Side-chain changes in a minibinder against arsenate reductase

The target was arsenate reductase (glutaredoxin) from Myxococcia.

Target sequence: MALPTSKDDLLLLHNPKCSKSRATRDLLEERGVDFRIRLYLEDPLDRGELAELAARLGKPAIGFTRTGQAEFAEAGLDPSSPDDAVLAAMAGAPILMERPILVRGDRAAIGRPPENVLQLLDPPLGE

Starting binder sequence: SRRFRRVMRRVMREAYRVLERYEEEYARLKRRAGTPEGRRRFERVVERIFRQLRRIVERHARELREIGIDVERFWERMKIYMPNTLDDAIDD

A model of the two together, with the target as the first chain:
């Protein structure tokens, strides 16, 4: 199981209940961008996919973890926790993953603010 | 260990109290950070929060080292952890 690797296969990790996630989806649609949606709360990323996502984001695991969610503290995690433990907790509790995230090829970006994902549209799709 | 958990819980409780104190100001200034002046004000509140958090880590440094924590690394991770916690707390 792996995230898409083709630069023409854009994937938005989406939570429709999140205003920033909806705004990011709307922004991409407004720009005429072809992309797929993964509802990660219903179709969670596994540990391997989360590790790959961290690499494409260029962030330590805590850098895209919702550390203010109760599930984080309930998992016994703190700033000293190794990335492996954080990724494992995120796999077991998908609510912990920051959203939205757009994935393109070997890159990813968090849509906070939504416009942040637009950096991934250079180069344009199909080029 | 039980001692690790006790020490870590104490340090984190103190850190969370700092976040609670600044939560509303942080949220307000973040919403206004789209202009250069707003961004400067937002950056200043983040700096104030970081100074308070660093003081907590420094006050507990000996105890943290006794439970095996690399204090310098812990501080670098706190600088990622705490803004993420604040951002999540103000998220809708």

All structures and binding effects described here were computed predictions, not measurements.

1. The changes p.Asp91Gly and p.Asp92Asn, in the binder's terminal loop, greatly reduced predicted binding. Asp91 had formed salt bridges with target Arg99 and Arg112, and Asp92 a hydrogen bond with target Ser19. Removing negative charge beside these arginines probably mattered, but the candidate could not be placed reliably. The starting design was retained.

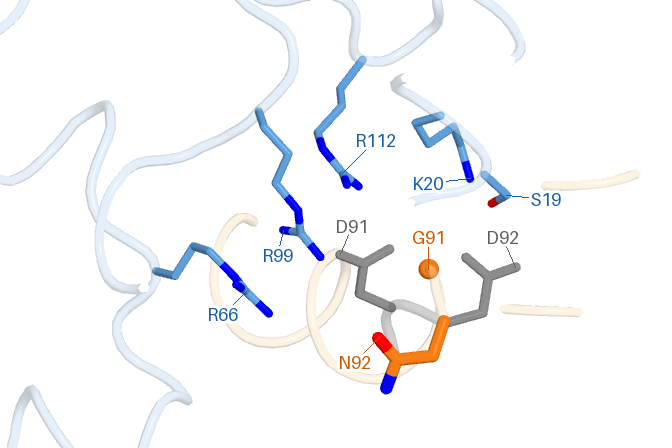
Binder changes p.Asp91Gly and p.Asp92Asn near target Ser19, Arg99 and Arg112, with old side chains gray, new ones orange and target residues blue. Only one of the repeated predictions is pictured each time, with dashes for its possible hydrogen bonds; only those that persist from model to model count as bonds in the text.

2. With p.Met8Ile in helix 1 and p.Pro83Ile in helix 3, predicted binding was improved. Ile8 lay against target Asp78, as methionine had, and neither residue at position 83 made steady target contact. Binder Ile69 gained packing against target Ser80, and binder Asn84 against target Thr67. Removing proline may have steadied helix 3, although neither change was tested alone. Both were carried forward.

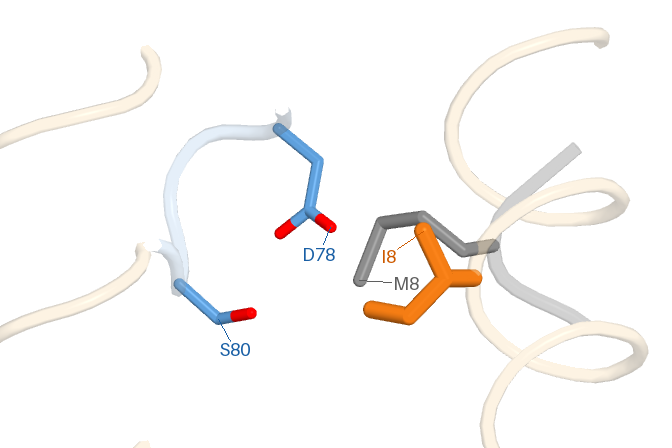
Binder change p.Met8Ile beside target Asp78 and Ser80.

3. Combining p.Tyr81Pro and p.Thr85Ile in helix 3 sharply reduced predicted binding relative to the best design so far. Tyr81 had rested against target Thr67, Phe72, Asp78 and Pro79, whereas proline reached only target Ile62 and Thr67. Both positions lost their hydrogen bonds to Thr67, and the binder shifted. Losing the ring, losing threonine's hydroxyl and distorting the helix could each have contributed.

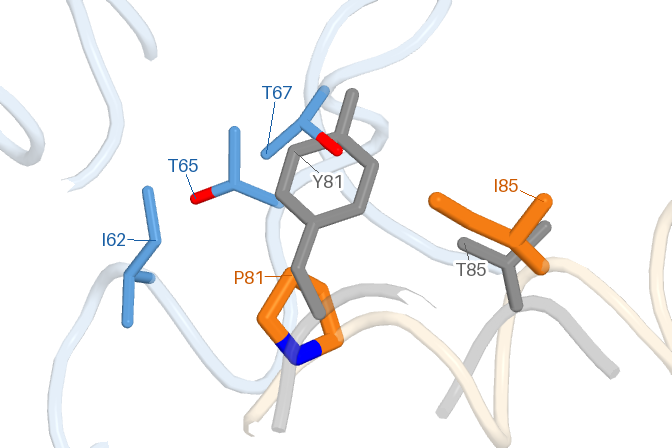
Changes p.Tyr81Pro and p.Thr85Ile near target Ile62, Thr65 and Thr67, with the old binder superposed on the new pose.

4. The candidate carrying p.Ile80Gly in helix 3 and p.Asp91Tyr showed greatly reduced predicted binding. No dependable pose emerged. Glycine removed the side chain that had met target Ile62 and may have loosened the helix, while tyrosine lacked the charge that had paired with target Arg99 and Arg112.

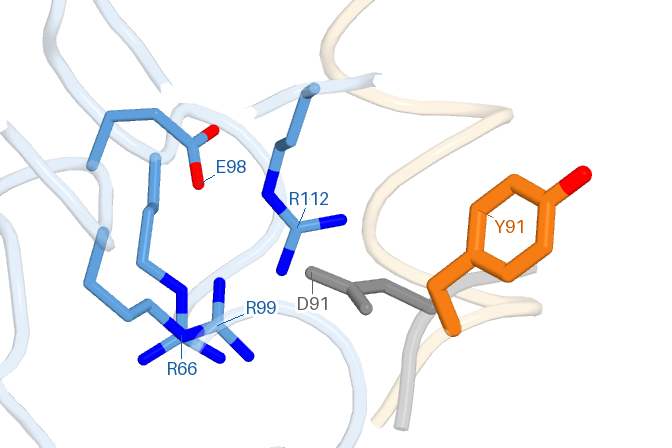
Change p.Asp91Tyr with target Arg66, Glu98, Arg99 and Arg112.

5. After p.Phe74Tyr and p.Asn84Asp in helix 3, predicted binding was strongly reduced. Phe74 had covered target Pro79 and Ser80, and Asn84 had hydrogen-bonded to the backbone of target Ile62 and Thr65. Unlike asparagine, aspartate offers backbone carbonyls no side-chain donor. This was a plausible cause, but the pose was uncertain and tyrosine's added hydroxyl may also have interfered.

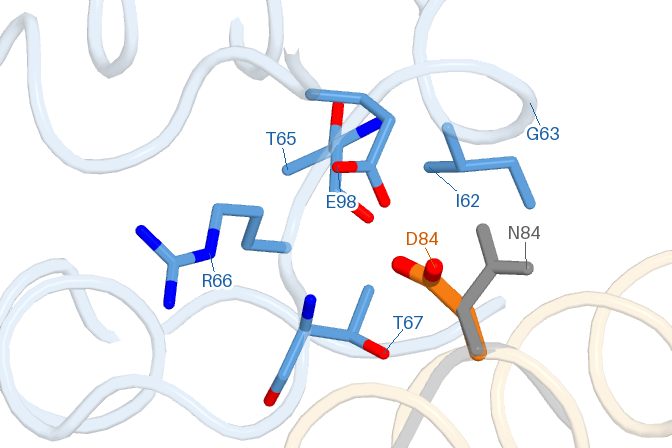
Change p.Asn84Asp, overlaid on the earlier pose, near target Ile62, Thr65 and Thr67.

6. Together, p.Arg77Asp and p.Asn84Ile in helix 3 greatly reduced predicted binding. Arg77 had formed a salt bridge with target Asp83 and hydrogen bonds to the backbone of target Pro79 and Ser81. Aspartate might have repelled Asp83, and isoleucine lacked the hydrogen-bonding amide of binder Asn84, but the model was too uncertain to show new contacts.

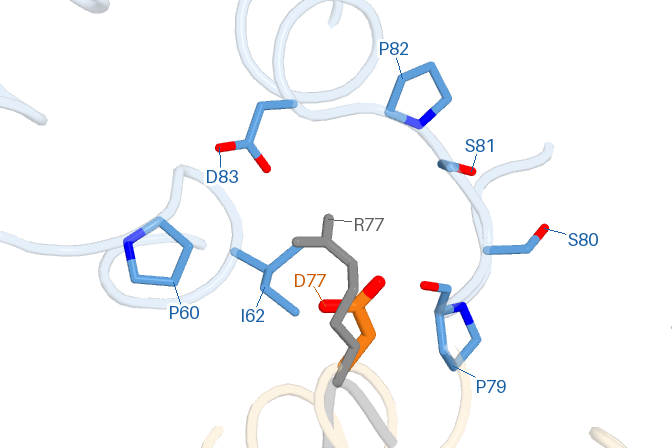
Change p.Arg77Asp, overlaid on the earlier pose, near target Pro79, Ser81 and Asp83.

7. The pair p.Phe74Leu and p.Thr85Tyr left predicted binding essentially unchanged. Leu74 still covered target Pro79 and Ser80, although binder Ile69 lost contact with Ser80. Tyr85 gave up threonine's side-chain hydrogen bond to target Thr67 but kept the backbone bond and the packing against target Gly68, suggesting that threonine was replaceable. Neither change was adopted.

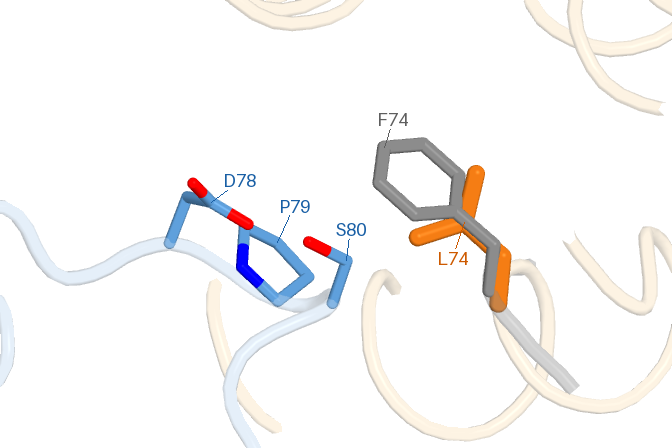
Change p.Phe74Leu beside target Asp78, Pro79 and Ser80.

8. When p.Phe74Leu was instead paired with p.Thr85Leu, predicted binding was reduced. Both positions made the same contacts as in candidate 7, but binder Asp88 also lost its hydrogen bond to the backbone of target Gln69. The two candidates differed only at position 85, so leucine appeared less suitable there than tyrosine, for reasons its own contacts did not reveal.

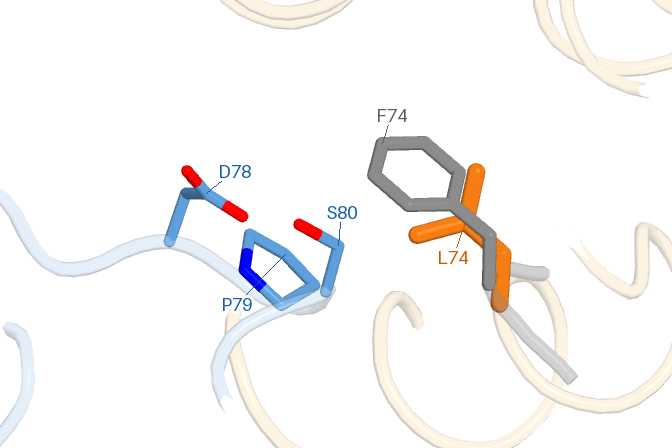
Target Asp78, Pro79 and Ser80 around binder change p.Phe74Leu.

9. Introducing p.Arg73Gly and p.Phe74Trp into helix 3 sharply reduced predicted binding. Arg73 had only grazed target Ser80, and glycine made no steady contact. Trp74 still met target Pro79 and Ser80, while binder Ile69 lost its contact. These small differences did not explain the result; a more flexible helix or crowding by the larger ring may have contributed.

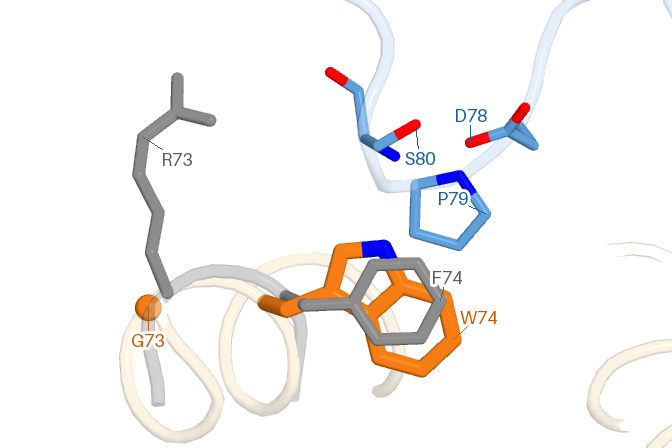
Changes p.Phe74Trp and p.Arg73Gly near target Asp78, Pro79 and Ser80.

10. With p.Met12Phe in helix 1 and p.Tyr81Phe, predicted binding was greatly reduced. Both original residues had touched target Pro79, and Tyr81 had also met target Phe72. The candidate had no reliable placement. A rigid ring may have fitted poorly where methionine could bend, or the tyrosine hydroxyl may have mattered, although Tyr81 had hydrogen-bonded to the target only through its backbone.

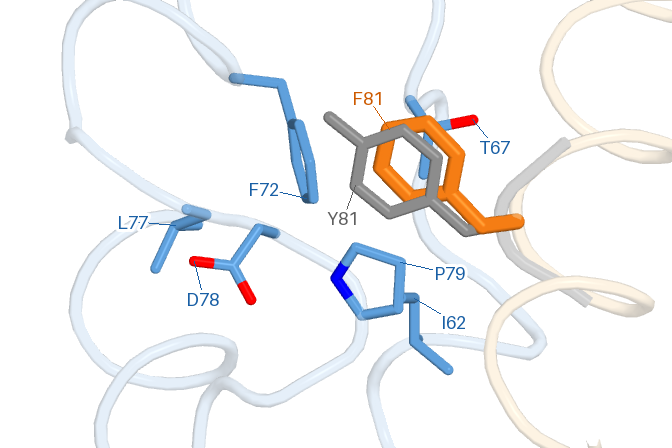
Change p.Tyr81Phe among target Thr67, Phe72, Asp78 and Pro79.

11. Lengthening two side chains through p.Asn84Gln and p.Asp91Glu strongly reduced predicted binding. Glu91 kept the salt bridges to target Arg99 and Arg112, though binder Asp92 lost a hydrogen bond to target Ser19. Gln84 touched target Gly63 but no longer bonded to the backbone of target Ile62 and Thr65. This suggested that reach mattered at position 84, without excluding a cost at position 91.

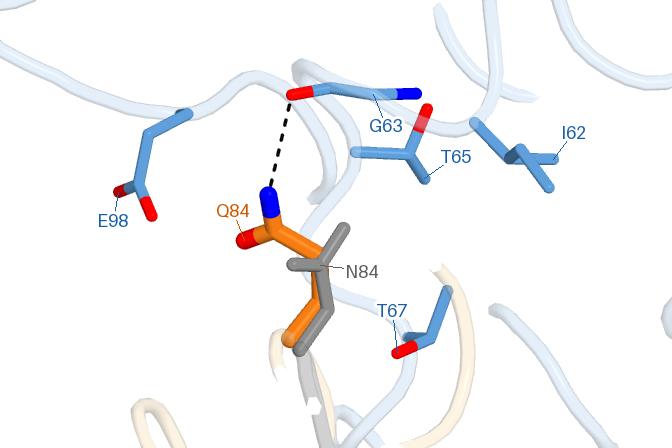
Change p.Asn84Gln beside target Ile62, Gly63 and Thr65.

12. The changes p.Arg77Asn and p.Asn84His reduced predicted binding. His84 preserved the hydrogen bonds to the backbone of target Ile62 and Thr65. The shorter, neutral Asn77 still engaged target Pro79 but lost target Ile62, Ser81 and the Asp83 salt bridge, making it the likelier cause.

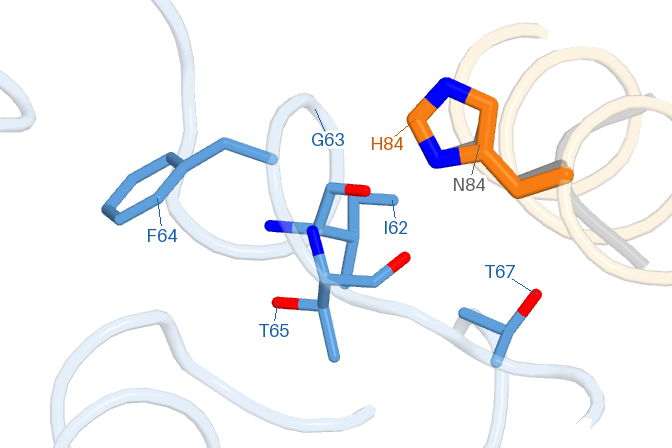
Change p.Asn84His with target Ile62, Gly63, Thr65 and Thr67.

13. Combining p.Tyr16Glu and p.Glu23Arg in helix 1 improved predicted binding. Neither position contacted the target steadily, before or after. Binder Tyr81 lost its packing against target Asp78, and binder Asp88 its bond to the backbone of target Gln69, so the contacts did not explain the gain. An effect on the binder's own fold was possible. This candidate became the best design so far.

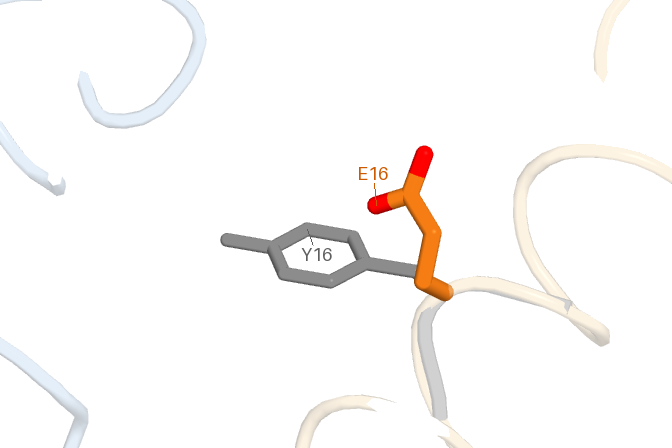
Change p.Tyr16Glu, with no target residue near enough to be drawn.

14. After p.Tyr81Asn and p.Asp88Gly in helix 3, predicted binding was greatly reduced. Asn81 hydrogen-bonded to target Ile62, Thr65 and Thr67 but abandoned target Phe72 and Pro79. Gly88 lost the salt bridge to target Arg66 and the hydrogen bond to target Gln69, its backbone bonding instead to target Arg112. The binder shifted, and the new polar contacts apparently could not compensate.

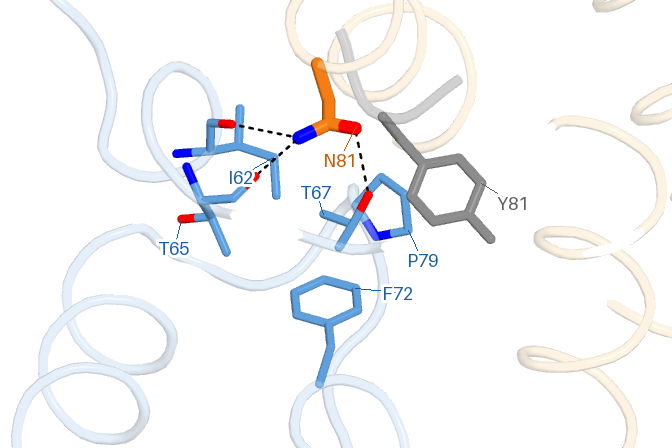
Change p.Tyr81Asn among target Ile62, Thr65, Thr67, Phe72 and Pro79.

15. The candidate with p.Ile8Met and p.Asp88Ser showed reduced predicted binding. The restored Met8 still touched target Asp78, but binder Ile69 lost target Ser80. Ser88 reached only target Gly68, giving up target Arg66 and Gln69. Loss of the salt bridge was a reasonable explanation, although the reversion may have shared in the effect.

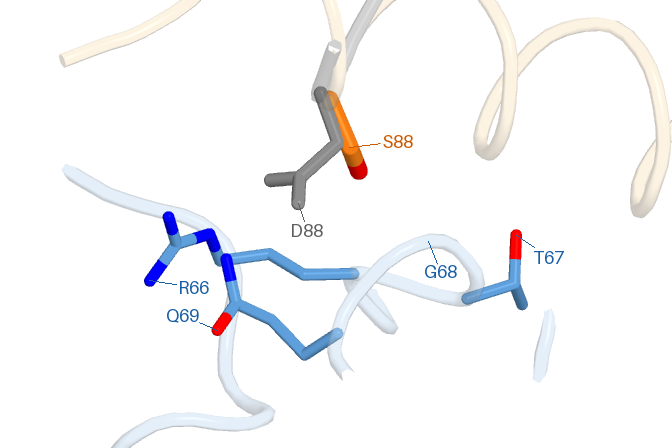
Change p.Asp88Ser beside target Arg66, Gly68 and Gln69.

16. With p.Met12Ala and p.Phe74Leu, predicted binding was reduced. Met12 had lain against target Asp78 and Pro79, whereas the small alanine reached neither. Leu74 kept its contacts with target Pro79 and Ser80 and had been tolerated in candidate 7, which pointed tentatively to the missing methionine.

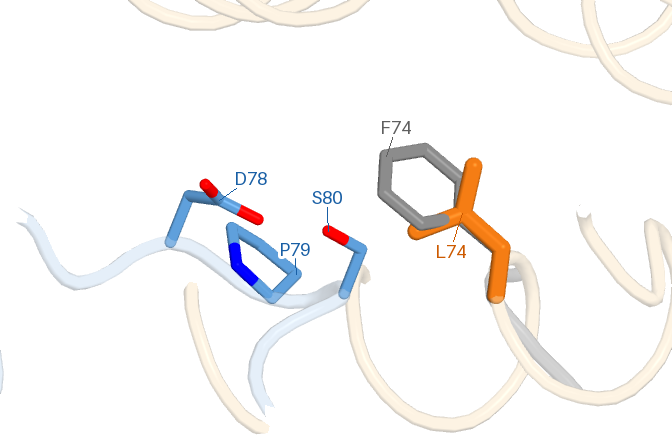
Change p.Phe74Leu near target Asp78, Pro79 and Ser80.

Candidate 13 was the best design overall. It carried p.Met8Ile, p.Tyr16Glu, p.Glu23Arg and p.Pro83Ile, and its predicted binding was greatly improved over the start, with a confidently modeled interface.

Final binder sequence: SRRFRRVIRRVMREAERVLERYREEYARLKRRAGTPEGRRRFERVVERIFRQLRRIVERHARELREIGIDVERFWERMKIYMINTLDDAIDD

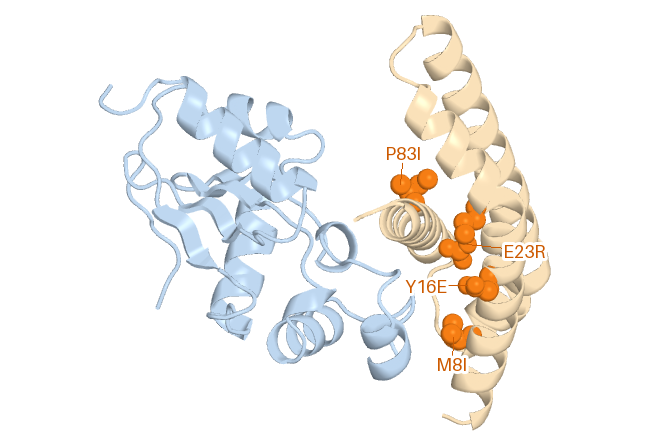
The final complex, with the target pale blue, the binder pale orange and side chains differing from the start as orange spheres.

The predictions favored nonpolar cover for target Asp78, Pro79 and Ser80, supplied by binder Ile8, Met12, Ile69, Phe74 and Met78. Binder Ile80 met target Ile62, and the ring of binder Tyr81 spanned target Thr67, Phe72 and Pro79. They also favored a compact hydrogen-bond donor, Asn84, facing the target backbone, and complementary charges: binder Arg77 with target Asp83, binder Asp88 with target Arg66, and binder Asp91 with target Arg99 and Arg112. Binder Thr85 bonded to target Thr67, although tyrosine was tolerated there alongside Leu74.

Because all changes came in pairs, these preferences remained inferences. Predicted gains came from candidates that left the central contact residues in place. The predictions argued against glycine or proline in helix 3, rings larger than phenylalanine at position 74, replacing Met12, Tyr81 or Asn84, and removing the paired charges.